Interviewer: The target is a STAS domain-containing protein from an unclassified Streptomyces: MATSGFLRQALEIGADGSTGRLVLDFSGVIFMDSSGISVLAAARRDAASAGGWIRMASLRAPARRVVEIVGLDTVIPCYPTLSRALLS

The starting binder is a nanobody: QVQLQESGGGLVQAGGSLRLSCAASGNVFSIYLMGWYRQAPGKERELVASITSDGRTDYADSVKGRFTISRDNAKNTVYLQMNSLKPEDTAVYYCAAFQGLGTDGGVPLVIDNVYWGQGTQVTVSS

Where do they meet?

Designer: All structures and binding effects here are computed, not measured. Numbering runs sequentially along each chain, without an antibody scheme. The binder's CDR3 loop pairs backbone to backbone with the target strand carrying Val23 and Asp25. CDR1 and the framework cover the target's helical Leu82, Ser83 and Leu87, while CDR2 makes polar contacts with target Ser27, Thr81, Ser83 and Arg84. Each mutant is compared with the template, the best design so far.

Interviewer: How does proline in place of the binder's Asp58 affect the thermodynamic favourability of binding?

Designer: It is predicted to go down sharply. Asp58, in CDR2, hydrogen-bonds to target Thr81 and Ser83 and forms a salt bridge with Arg84. Proline's ring can do neither, and the mutant has no reliable binding pose.

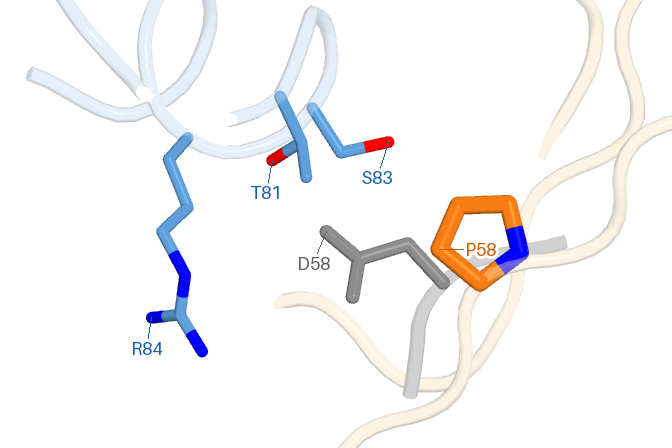
Proline in place of Asp58, with the old side chain gray, the new one orange, and target Thr81, Ser83 and Arg84 blue. Dashes in these pictures mark polar contacts in a single prediction; only those that persist from model to model count as bonds in the text.

Interviewer: How's binding affected by lysine in place of Asp58?

Designer: Very negatively, the prediction says, and the binder's placement is uncertain. Lysine reverses the charge, so it would presumably repel target Arg84.

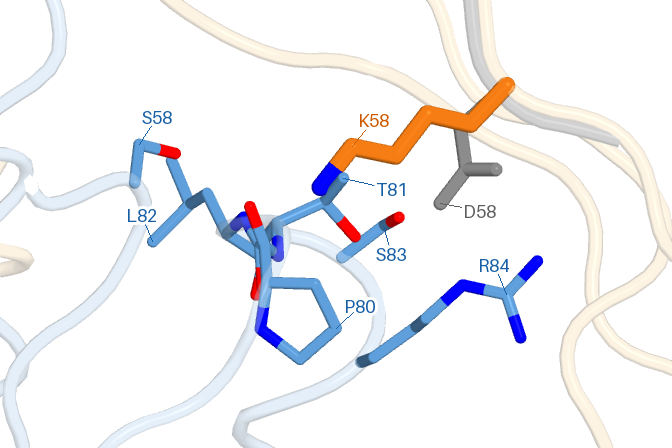
Lysine in place of Asp58, laid onto the template's pose near target Thr81, Ser83 and Arg84.

Interviewer: Before I order asparagine in place of Asp58, does it hurt binding?

Designer: Yes, predicted binding suffers badly, with no dependable pose. Asparagine keeps aspartate's size and can hydrogen-bond, which suggests that the negative charge matters.

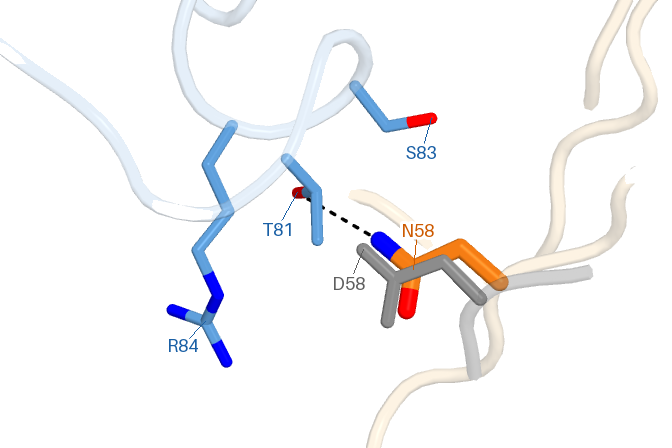
Asparagine in place of Asp58, with target Thr81, Ser83 and Arg84.

Interviewer: Does glutamine in place of Asp58 make binding more or less favourable?

Designer: Far less, as modelled, again without a trustworthy pose. Glutamine is longer and neutral. All these replacements remove the carboxylate facing the target's two hydroxyls and arginine, the likely common cause. Asp58 stays.

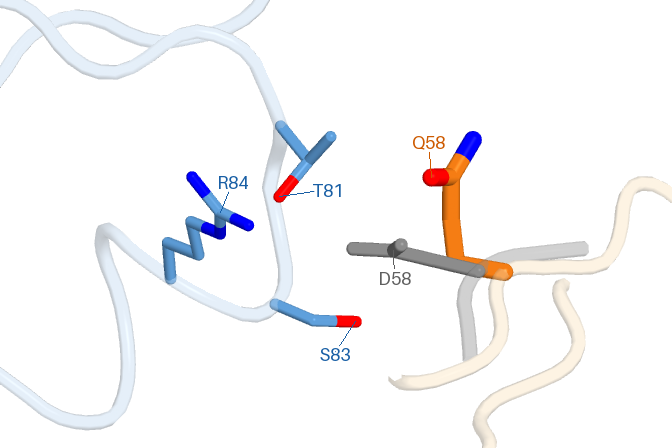
Glutamine in place of Asp58, with target Thr81, Ser83 and Arg84.

Interviewer: How's binding affected by tryptophan in place of Arg56, also in CDR2?

Designer: Negatively, by prediction. A hydrogen bond to target Ser27 gives way to packing against Thr81, and binder Phe98 and Val114 lose contact with target Leu82 and Leu86, respectively. A bulky ring seems a poor trade at this polar spot.

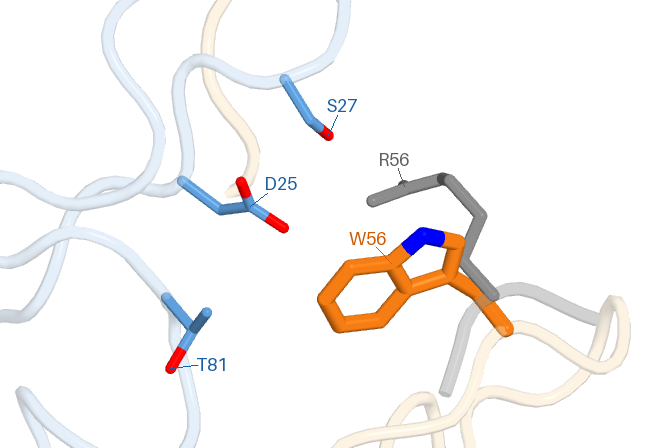
Tryptophan in place of Arg56, with target Asp25, Ser27 and Thr81.

Interviewer: Would glutamate in place of Gly106, in CDR3, hurt binding?

Designer: No, it's predicted to be essentially neutral. Glycine only grazes target Thr3, Gly28 and Val29, and glutamate just brushes Thr3 and Val29, finding no partner for its charge. The template keeps glycine.

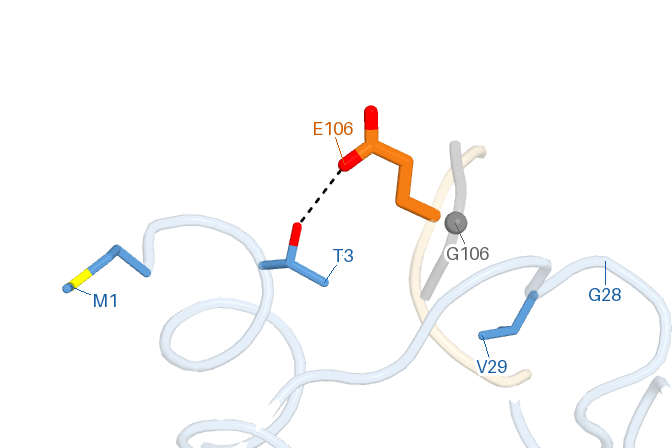
Glutamate in place of Gly106, with target Met1, Thr3, Gly28 and Val29.

Interviewer: What happens to favourability with phenylalanine in place of Gly106?

Designer: It goes down in the prediction. The ring rests against target Met1 and Thr3, and binder Pro108 gains target Leu24, but binder Phe98 loses target Leu82. The new packing may come at the cost of fit elsewhere.

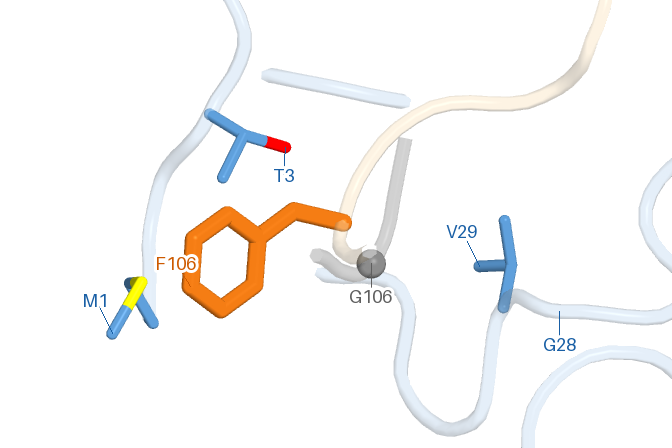
Phenylalanine in place of Gly106, with target Met1, Thr3, Gly28 and Val29.

Interviewer: How's binding affected by valine in place of Ser50?

Designer: Negatively, as computed, and no convincing pose emerges. This CDR2 serine hydrogen-bonds to target Ser83. Valine removes the hydroxyl and adds bulk, and either could be responsible.

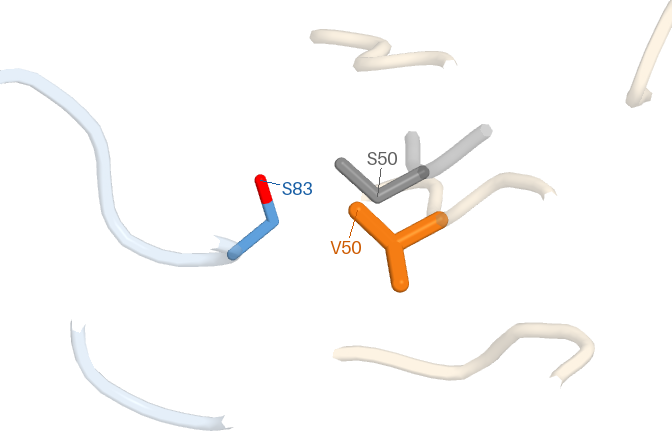
Valine in place of Ser50, with target Ser83.

Interviewer: Before tyrosine in place of Phe98 goes on the order sheet, does it hurt binding?

Designer: No, it's predicted to help greatly. In CDR3, phenylalanine lies against target Leu82 and Leu86; tyrosine keeps only Leu86, and the pose shifts. Binder Arg56 now packs against target Ser27, binder Val107 meets target Leu24, and binder Pro108 gains a backbone hydrogen bond with target Asp25. Pro108 leaves target Leu7 and Phe26, while binder Tyr37 loses its bond to target Ser83's backbone.

The added hydroxyl has no evident target partner, so the benefit may come from the resettled interface. This mutant becomes the template.

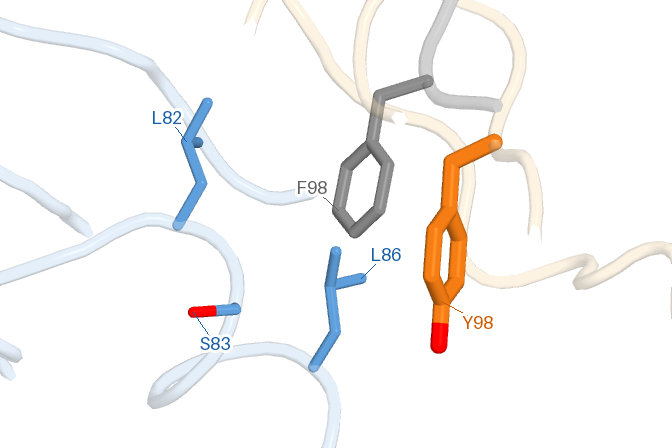
Tyrosine in place of Phe98, with target Leu82, Ser83 and Leu86.

Interviewer: On that template, how does asparagine in place of Arg56 affect favourability?

Designer: It is expected to go down. Arginine here forms a salt bridge with target Asp25 and a hydrogen bond with Ser27. The short, neutral asparagine hardly reaches Ser27, and binder Ile111 loses target Leu22. Taken with tryptophan, this suggests a need for reach and positive charge.

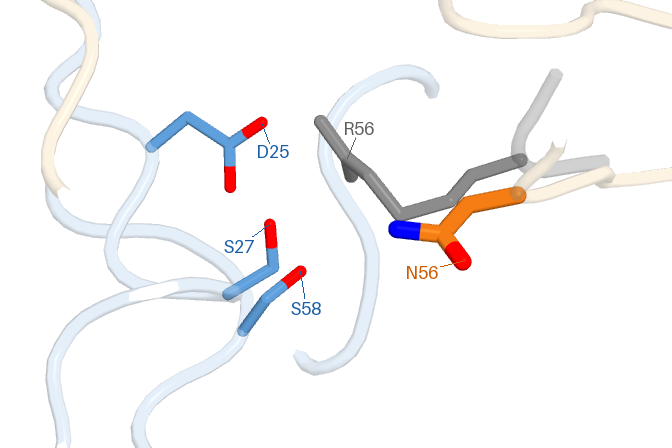
Asparagine in place of Arg56, with target Asp25, Ser27 and Ser58.

Interviewer: How's binding affected by glutamine in place of Leu101, in CDR3?

Designer: Negatively, in the model. Both side chains touch target Ile13, so the local contact explains little. Elsewhere, binder Leu47 gains target Leu87, but binder Leu109 loses target Leu11, Leu22 and Leu24, hinting at an indirect cost along the loop.

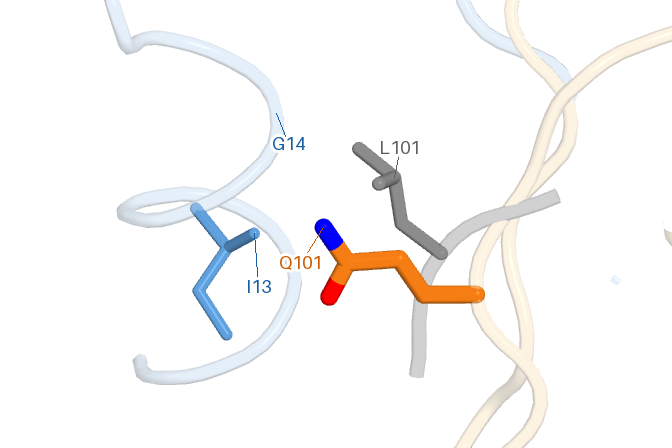
Glutamine in place of Leu101, with target Ile13 and Gly14.

Interviewer: Does valine in place of Pro108 hurt binding?

Designer: No, it actually helps predicted binding. This CDR3 position keeps its backbone hydrogen bond with target Asp25, though proline's packing there disappears and binder Leu109 loses target Leu11 and Leu24. The contacts don't explain the gain. Valine favours extended backbones, so it may suit strand pairing better. The mutation joins Tyr98 in the template.

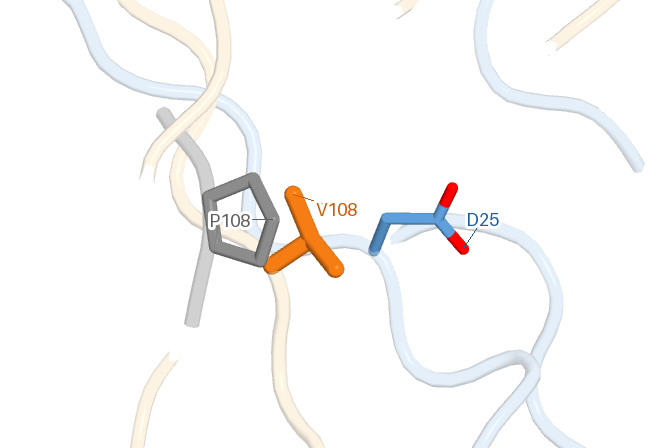
Valine in place of Pro108, with target Asp25.

Interviewer: Next door, what does valine in place of Leu109 do to favourability?

Designer: It is essentially unaffected, as computed. Leucine touches target Ala10 and Leu22, whereas valine touches Ala10 and Leu24. One hydrophobic contact apparently substitutes for another, and leucine stays.

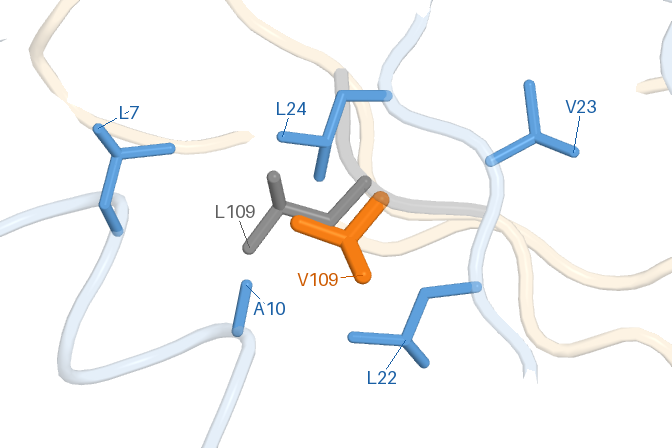
Valine in place of Leu109, with target Ala10, Leu22 and Leu24.

Interviewer: How's binding affected by glutamate in place of Leu101?

Designer: It isn't, really, in the prediction. In this template leucine has no consistent target contact. Glutamate hydrogen-bonds to target Gln9, and binder Val107 gains target Phe6, without net benefit, so leucine remains. Glutamine's cost arose on a different template, so tolerance of a polar residue here may depend on how the loop sits.

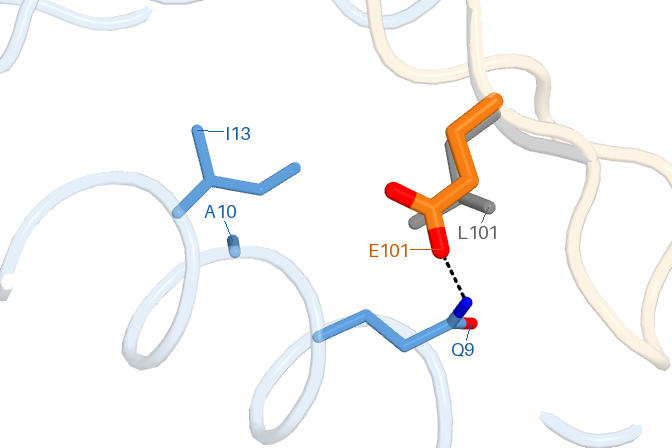
Glutamate in place of Leu101, with target Gln9, Ala10 and Ile13.

Interviewer: Before I order lysine in place of Leu109, does it hurt binding?

Designer: No, it's expected to be about neutral. Lysine lies along target Leu22 and Leu24, hydrogen-bonds to Ala10's backbone and forms a salt bridge with Asp16. Its hydrocarbon stem can stand in for leucine, while the polar bonds may only repay the cost of taking its charge out of water. It isn't carried forward.

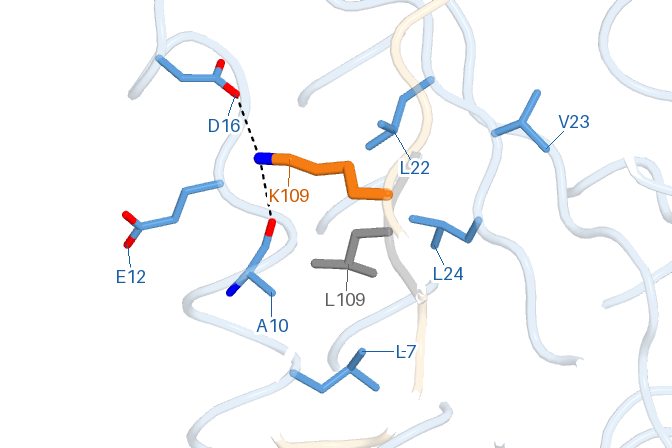
Lysine in place of Leu109, with target Ala10, Asp16, Leu22 and Leu24.

Interviewer: How does favourability respond to aspartate in place of Tyr59, in CDR2?

Designer: It's predicted to stay about level. The hydrogen bond to target Arg84 comes from the binder's backbone and survives the swap. Binder Lys64 comes near the like-charged Arg84, and binder Leu47 loses target Ser83, with little apparent effect. Tyrosine stays.

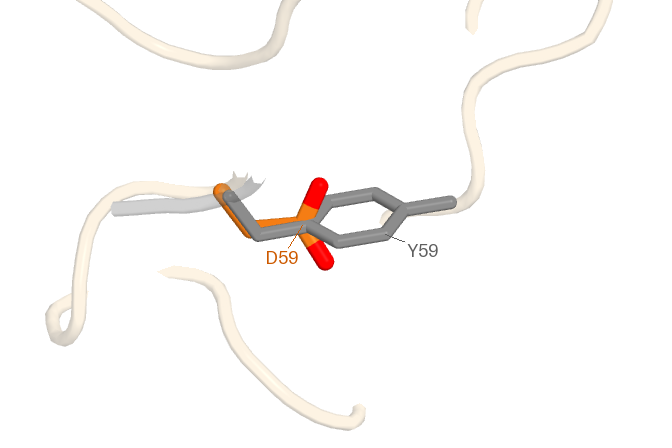
Aspartate in place of Tyr59, with no target residue near enough to draw.

Interviewer: How's binding affected by leucine in place of Val107, in CDR3?

Designer: Hardly at all, as modelled. Both contact target Leu24 and Phe26, and leucine exchanges Met1 for Val29. This greasy patch seems to accept either size. The template is unchanged.

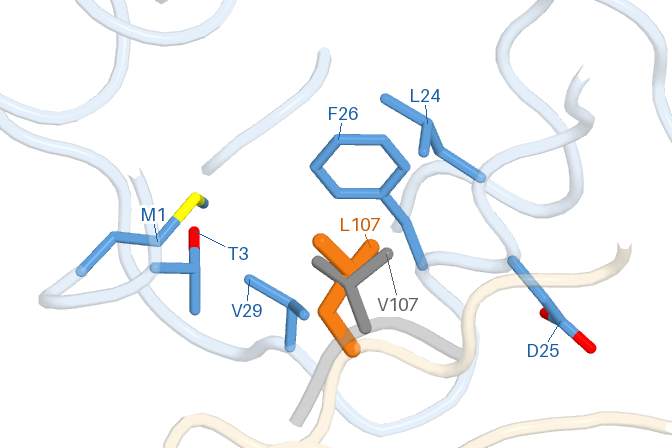
Leucine in place of Val107, with target Met1, Leu24, Phe26 and Val29.

Interviewer: Which design is best overall?

Designer: The one with tyrosine in place of Phe98 and valine in place of Pro108. Its interface is confidently modelled, and its predicted binding is far better than the starting design's: QVQLQESGGGLVQAGGSLRLSCAASGNVFSIYLMGWYRQAPGKERELVASITSDGRTDYADSVKGRFTISRDNAKNTVYLQMNSLKPEDTAVYYCAAYQGLGTDGGVVLVIDNVYWGQGTQVTVSS

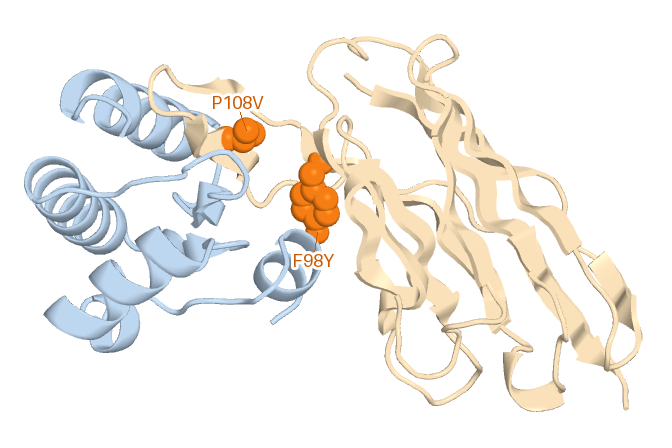
The final complex, with the target pale blue, the binder pale orange, and the side chains of binder Tyr98 and Val108 as orange spheres.

Interviewer: So what does this target want from a binder?

Designer: The predictions favour a polar CDR2: negatively charged Asp58 facing target Thr81, Ser83 and Arg84; small Ser50 bonding to target Ser83; and long, positive Arg56 reaching target Asp25 and Ser27.

In CDR3, they favour Tyr98 against target Leu86, and Val108 in a stretch where binder residues 108, 110 and 112 pair with the backbone of target Asp25, Val23 and Arg21. Binder Tyr32, Leu33, Tyr37 and Leu47 cover the neighbouring helix, though no mutant tests them.

There is latitude at binder positions 107 and 109 among side chains that offer hydrocarbon packing, and position 59 tolerates aspartate. The predictions argue against removing CDR2's polar side-chain contacts, against phenylalanine at 106 and, at least alongside Pro108, against glutamine at 101. Extra contacts alone are no reason to expect tighter binding.